The starting design is a 64-residue minibinder that sits against an AsnC family transcriptional regulator, pairing one of its strands with a target strand and laying its helices over the neighbouring surface.

Target sequence: MTHIDDFDLKILTLLEANGRLTNQELSDLVGLSASQCSRRRINLEQANLILGYHARLAPDAVGLSMIGLIEVRLINHTTEYVTSFHRMVEEESAIVDAWKTTGDADYLLKVAVADLASLSALISQLVAGHRSVAHIKTAVVLDRLKENGVMMSPPVNTRQ

Starting binder: GTVTKEVKDGMLIVTVDIDEDDTDEDKLEKAFQNAISLSRGIIELGDPKYVDIGKNLLEELLAQ

Structure prediction before any mutation:
């Protein structure tokens, strides 16, 4: 069981904002030696308190700028259908986020695809290619304002 | 029917209901109707970012 202190929390906060910080940069910001920051960083990673480091890409960088939000309800919640649906979520790279939710739907999916044809193809797979789905409600995202605490587009020109 | 589209006040929602008794052919037809509804809905919304994309997909679907 991992016990974290105020230094660990500061390291986590700093790395969440900038995962490219070096141990020396952390040292300067946190007030610990670079070797102490290194050990604490490794411990946080090994404890699964840091799950990894990833670049955050602009929507158009890899051509996947069409975003859909898809509510899904399953036919029923038998182990077979739940397991089948979760496997599909795991295997489908276009599904970039998935949540099990309260309410009338069972899941909310965020999907990222290149165009409307690709979105339609993904929905067709949910409708016709998987036996577990009873209801799908699709919304197309018109603007991505903020994701994971970060604004998705540059600020508009302040000359307003 | 079982595929519905709503475009109102700048919003597009497309829903698909799949009955437990639907055959594979029924599901393929619903998938096709969903694609049509998305395409028509995007055109109806009139967002300059998506209108041509919607028109291109609709043309492809109707050519089938």
């Amino acid at each position: 069981m991992t016990h974290i202190d105020d230094f660990d929390l500061k390291i986590l906060t700093l790395l969440e904002a900038n995962g490219r910080l070096t141990n020396q940069e952390l040292s300067d910001l946190v007030g610990l030696s670079a070797s102490q920051c290194s050990r604490r960083r490794i411990n946080l990673e090994q404890a699964n308190l840091i799950l990894g480091y990833h670049a955050r890409l602009a929507p158009d960088a890899v051509g996947l700028s069409m975003i859909g939000l898809i509510e899904v309800r399953l036919i029923n919640h038998t182990t077979e259908y739940v397991t089948s649906f979760h496997r599909m979520v795991e295997e489908e790279s276009a599904i970039v986020d998935a949540w099990k939710t309260t309410g009338d739907a069972d899941y909310l999916l965020k999907v990222a695809v290149a165009d409307l044809a690709s979105l339609s193809a993904l929905i067709s797979q949910l409708v016709a290619g998987h036996r577990s789905v009873a209801h799908i409600k699709t919304a197309v995202v018109l603007d991505r304002l903020k994701e994971n605490g970060v604004m998705m587009s540059p600020p508009v020109n302040t000359r307003q | 029917g079982t595929v519905t589209k709503e475009v109102k006040d700048g919003m597009l929602i497309v829903t698909v209901d799949i009955d437990e008794d639907d055959t594979d052919e029924d599901k393929l037809e619903k998938a096709f109707q969903n694609a049509i509804s998305l395409s028509r809905g995007i055109i109806e919304l009139g967002d300059p970012k998506y209108v041509d994309i919607g028109k291109n997909l609709l043309e492809e679907l109707l050519a089938q």

Every structure and binding effect here is computed; nothing is measured.

Target residues are always called out as such, and all others belong to the binder. On the binder's second strand, V14, V16 and I18 form backbone hydrogen bonds with target T138, I136 and A134. On its first helix, K27, L28 and A31 gather around target V127 and A128. Further along, I42, L45, Y50 and L57 cover a hydrophobic patch that includes target M66, L116, V140 and L142. Each mutant is made from, and compared with, the parent: the best design so far.

If we swap in V16->L + Y50->L + L57->A, does the binder hold the target any differently?

Result: Not really; predicted binding is about the same, and the parent stays. L16 keeps the strand pairing and the contact with target V127. L50 gives up target M66 and a hydrogen bond to the target V141 backbone, while A57 retains target L116 but loses A117 beside it. L38 newly meets target T138, which may offset some losses.

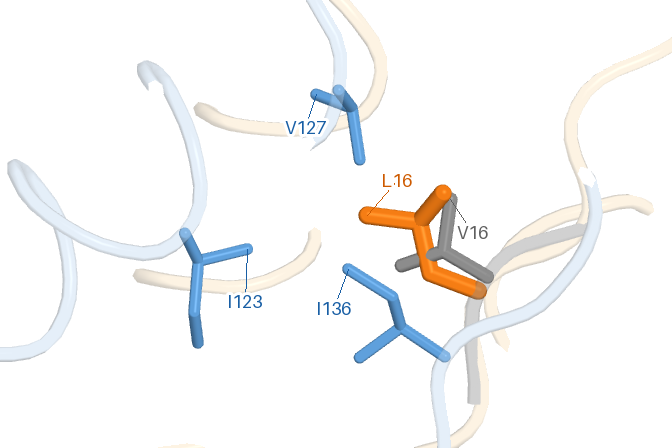
V16->L beside target I123, V127 and I136, with the old side chain gray, the new one orange and target residues blue. Only one of the repeated predictions is pictured each time, with dashes for its possible hydrogen bonds; only those that persist from model to model count as bonds in the text.

Does V14->F + E20->Q + L57->K impair binding?

Result: Yes, predicted binding is severely impaired, with no reliable placement of the binder. In the parent, V14 pairs with target T138, E20 touches target I75 and L57 covers target L116. A ring may crowd the paired strands, or lysine may suit the hydrophobic patch poorly.

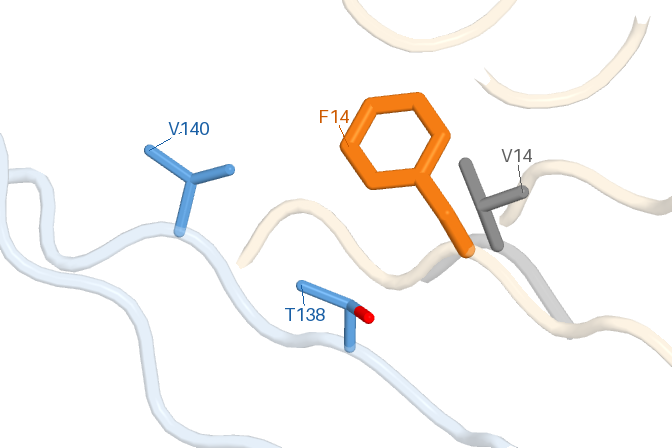
V14->F near target T138 and V140.

Is binding preserved, improved or reduced after L45->F + K49->F?

Result: Predicted binding is reduced. The parent's L45 rests on target L142, which K49 only grazes. Two rings may be too bulky around this one leucine, but the mutant's position is too uncertain to tell.

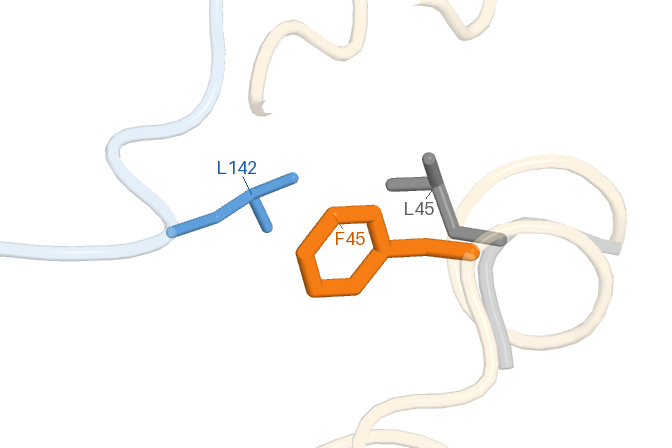
L45->F beside target L142.

With L12->N + D17->L + N34->M in place, does the binder's hold change?

Result: Yes, the predicted hold is far weaker, and no dependable complex emerges. Leucine cannot make the side-chain hydrogen bond that D17 offers target H135. L12 and N34 have only marginal target contacts in the parent, though their substitutions could also contribute.

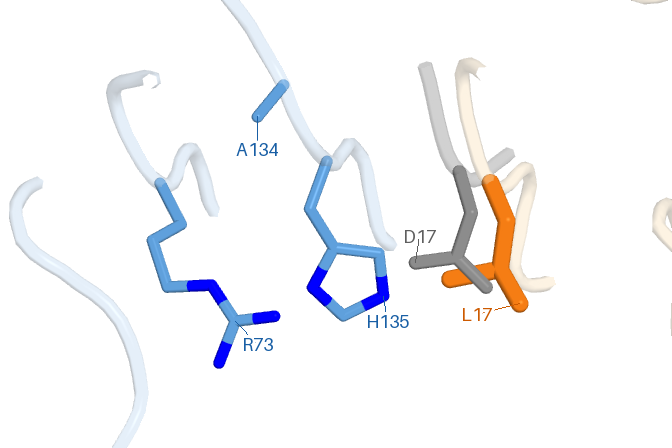
D17->L with target R73, A134 and H135.

Is binding impaired by L12->F + A35->V?

Result: Yes, heavily, according to the prediction. In the parent, L12 skims target T138 to V140 and A35 skims target S120. Both side chains grow, so crowding is possible, but there is no trustworthy bound structure to confirm it.

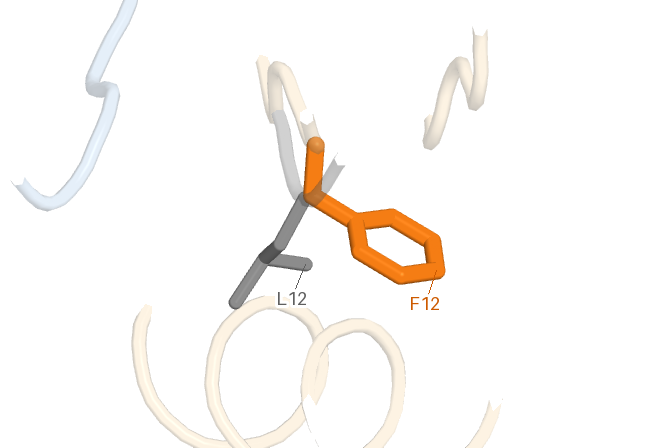
L12->F, with no target residue close enough to draw.

Does G10->S + G54->D preserve, improve or reduce binding?

Result: It greatly reduces predicted binding and leaves the docking unresolved. G10 lies in a loop near target L142, and G54 in the second helix near target L116. The loop may need glycine's flexibility, or aspartate may force a charge against the target's hydrophobic surface.

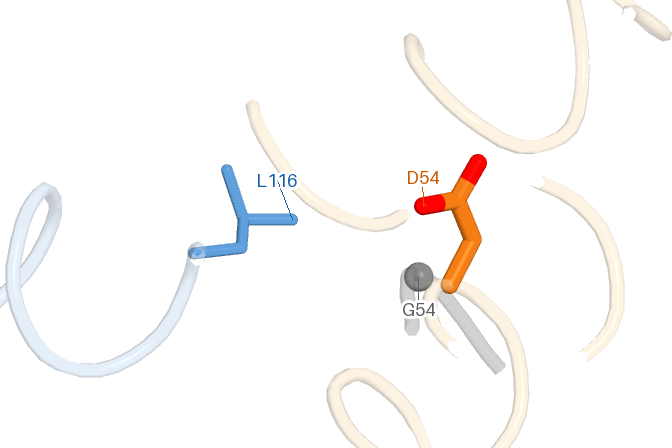
G54->D near target L116, with the mutant laid onto the parent's pose.

If we introduce I13->Y + D17->A + K27->N, does the binder grip any differently?

Result: Yes, it is predicted to lose grip. The parent uses I13 against target K137, D17 to bond with target H135, and K27 across target V127 and A128. The new contacts are uncertain, but alanine cannot keep that bond and asparagine has less reach than lysine.

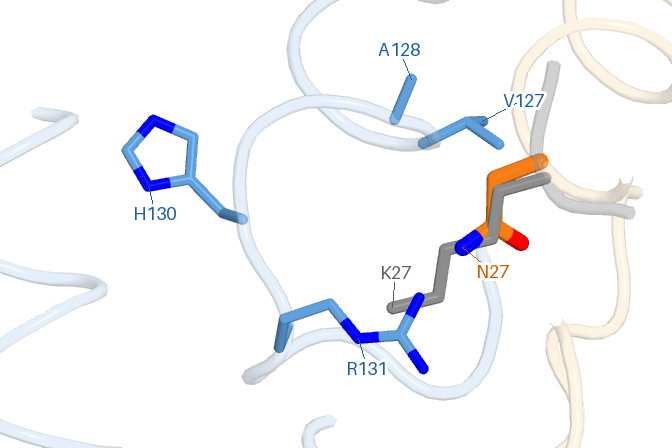
K27->N with target V127, A128, H130 and R131.

Does V16->A + I18->V + L45->M weaken binding?

Result: Yes, computed binding falls sharply, with no settled arrangement on the target. V16 and I18 both lean on target V127 in the parent, so shortening them together may leave a hollow. The simultaneous change at L45, against target L142, cannot be separated out.

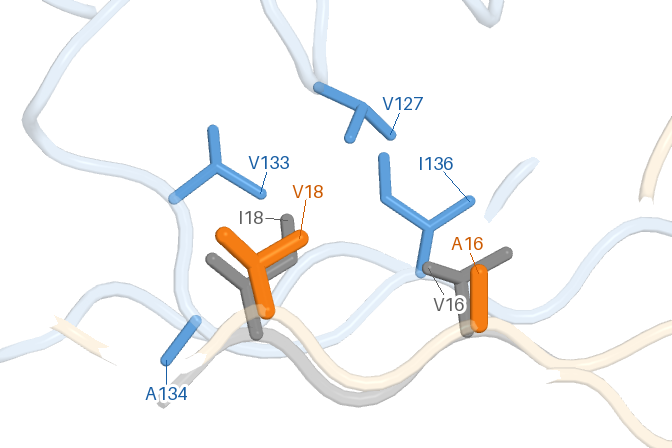
I18->V and V16->A with target V127, V133, A134 and I136.

Following L12->R + V14->I + L38->F, is binding preserved, improved or reduced?

Result: Much reduced in the prediction, and the binder cannot be placed with confidence. V14 belongs to the paired strand, while L38 lies just within reach of target L116, I123 and V140. Extra bulk there might hold the surfaces apart; the new charge at position 12 is another candidate.

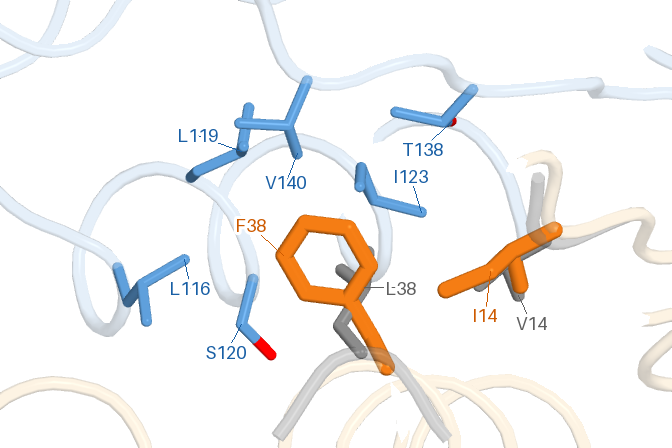
L38->F and V14->I among target L116, L119, S120, I123, T138 and V140.

Does the I18->A + K27->R + K49->E mutant hold on any differently?

Result: Not really; its predicted hold is about level with the parent's, and it is not carried forward. A18 keeps its backbone bond but loses its side-chain packing, and E49 has no lasting target contact. R27 adds hydrogen bonds to the backbone of target V127 and V133, and D24 forms a salt bridge with target R131. Gains and losses plausibly cancel.

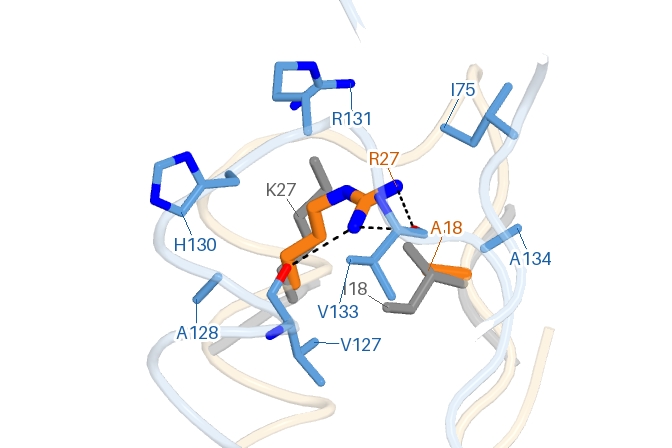
K27->R and I18->A with target V127, A128, R131, V133 and A134.

Does N34->D + Y50->W impair binding?

Result: Yes, modelled binding is impaired and the bound geometry is unclear. Tryptophan lacks the hydroxyl that probably links Y50 to the target V141 backbone, yet leucine was tolerated here earlier. The larger ring, or the charge of D34 near target I123, seems a likelier cause.

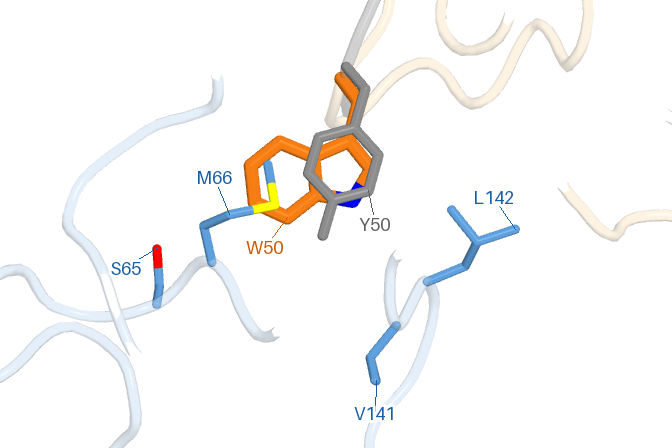
Y50->W with target S65, M66, V141 and L142.

Is binding preserved, improved or reduced with A31->K + Y50->G?

Result: Predicted binding is greatly reduced, without a credible complex. A31 sits against target S124 and V127 in the parent, and Y50 covers target M66 and L142. Glycine removes that cover and may loosen the loop, while lysine's share in the loss is unknown.

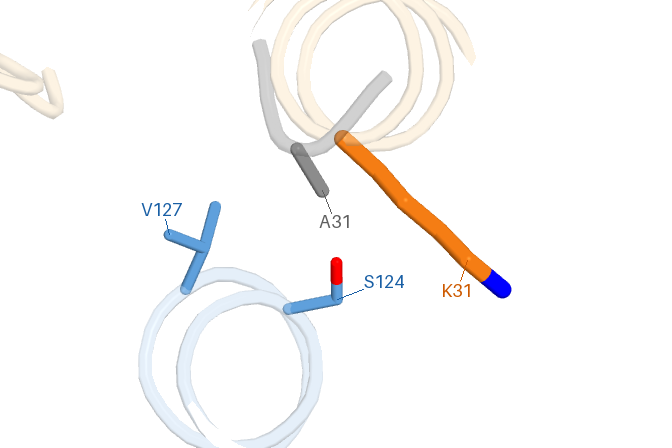
A31->K beside target S124 and V127.

If we swap in E20->V + A31->R + I53->V, does the hold change?

Result: Not appreciably in the prediction, so the parent stays. V20 still meets target I75, V53 settles on target L116, and R31 stretches along target S124, V127 and A128. Meanwhile V16 loses target V127, and K27 and L28 lose target A128. Position 31 can evidently take a long cationic side chain, which casts more suspicion on G50 in the previous mutant.

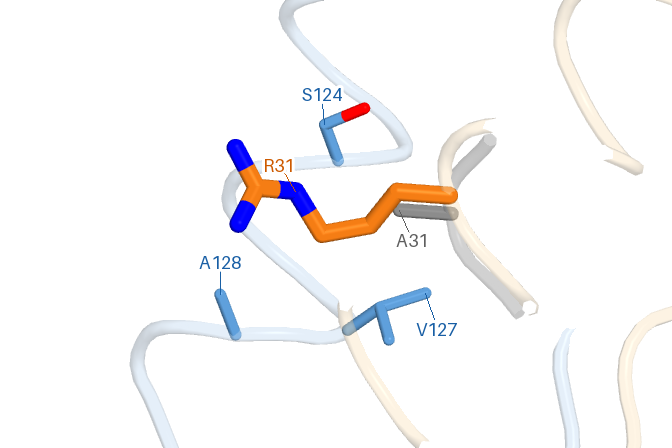
A31->R with target S124, V127 and A128.

Is binding impaired by K27->R + K30->L?

Result: No, predicted binding improves, and this mutant becomes the parent. R27 keeps lysine's contacts with target V127 and A128 and adds a hydrogen bond to the target V127 backbone. It sits near the like charge of target R131, but D24 gains a salt bridge to that residue, as in the earlier R27 mutant. L30, like K30, only brushes target V127, so arginine is the likelier contributor, although it is not tested alone.

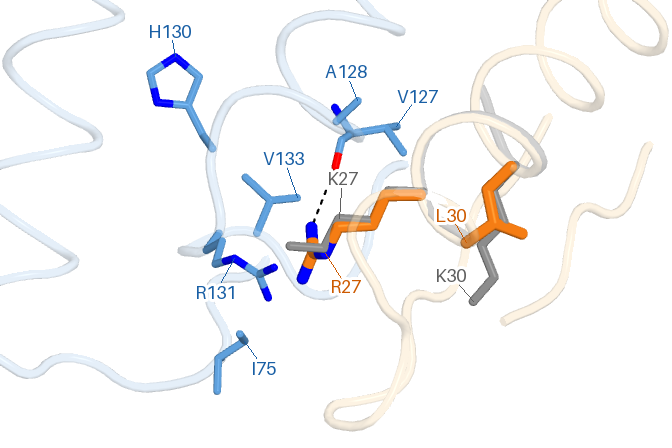
K27->R and K30->L with target V127, A128, H130 and R131.

Does I13->V + I18->A + R27->Y leave binding preserved, improved or reduced?

Result: Reduced, as modelled. V13 still touches target K137. A18 stays paired with target A134 but no longer reaches target V127 or V133. Y27 bonds to the backbone of target V133 instead of target V127, and L28 loses target A128. Thinner hydrophobic packing may explain the drop, this time with no arginine to compensate.

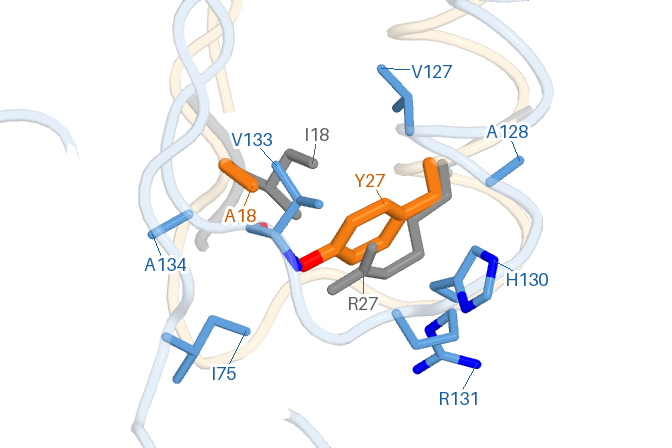
R27->Y and I18->A with target V127, A128, R131, V133 and A134.

With V16->H + I18->K + N34->Y, does the binder hold on any differently?

Result: Yes, its predicted hold is much poorer, and its position is undetermined. Polar and charged side chains replace the two strand residues that press on target V127, probably a bad match for that nonpolar surface. Y34 also adds bulk where N34 approaches target I123.

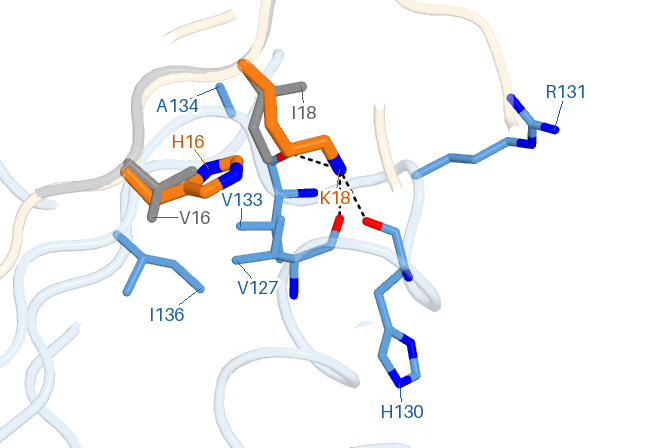
I18->K and V16->H with target V127, R131, V133, A134 and I136.

Does L12->W + I18->K weaken binding?

Result: Yes, a large loss is predicted, again without a reliable structure. Lysine puts a charge where I18 meets target V127, V133 and A134. Both K18 mutants fare badly, suggesting a mismatch, though the large W12 at the interface rim may also matter.

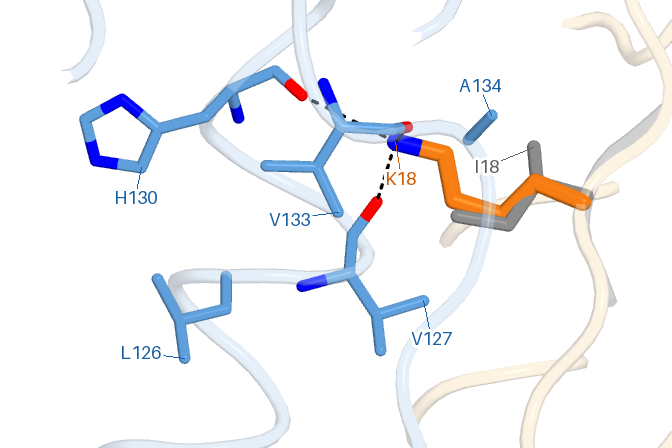
I18->K with target L126, V127, H130, V133 and A134.

After V14->N + T15->N + R27->W, is binding preserved, improved or reduced?

Result: Computed binding is sharply reduced, and no clear docking is found. Asparagine favors strands less than valine or threonine, so two in a row may disturb the pairing at target T138. Tryptophan may also forfeit R27's bond to the target V127 backbone.

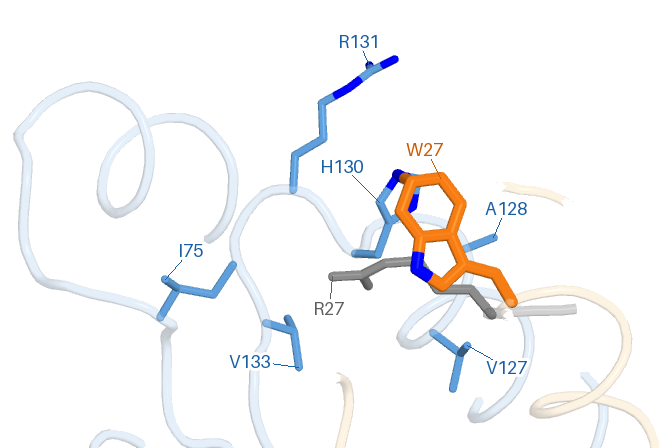
R27->W with target V127, A128, H130 and R131.

If we swap in L12->S + L45->Q + I53->Q, does the binder grip any differently?

Result: Yes, it is predicted to grip far better, and it becomes the parent. Where I53 simply rests on target L116, Q53 also reaches target D115 and hydrogen-bonds to the target L116 backbone. Q45 maintains the contact with target L142, and S12 remains as peripheral as L12. Glutamine can lay its methylene groups against a leucine while leaving its amide free to bond, which may explain the gain, but the three substitutions are not tested separately.

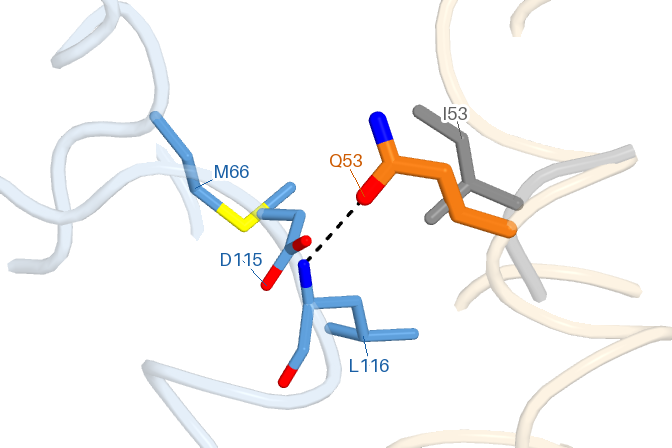
I53->Q with target M66, D115 and L116.

This last mutant is the best overall. It carries L12->S + K27->R + K30->L + L45->Q + I53->Q and is predicted to bind far better than the start, with a confidently modelled interface.

Final binder: GTVTKEVKDGMSIVTVDIDEDDTDEDRLELAFQNAISLSRGIIEQGDPKYVDQGKNLLEELLAQ

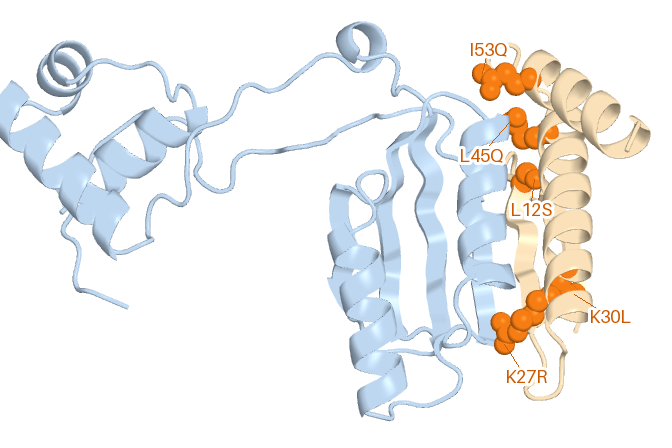
The final complex, with the target pale blue, the binder pale orange and side chains that differ from the start as orange spheres.

The predictions favor, first, a binder strand that pairs with target A134, I136 and T138 through positions 18, 16 and 14. Valine serves at 14, valine or leucine at 16, and isoleucine at 18, the last two positions covering target V127. Between them, D17 supplies a hydrogen bond to target H135.

They also favor hydrophobic cover for target L116, V140, M66 and L142, provided by L38, I42, Y50 and L57. Around it, long polar side chains do well: R27 and Q53 bond to the target backbone, Q45 lies against target L142, and D24 and K49 form salt bridges with target R131 and D143. Position 31 accepts alanine or arginine.

Because every mutant combines substitutions, the cautions are inferences. The predictions argue against polar or charged residues at 14, 16 and 18, removing D17, adding aromatic bulk at 12, 14, 38 or 45, stripping position 50 to glycine, and placing a charge at 54 or 57 beside target L116.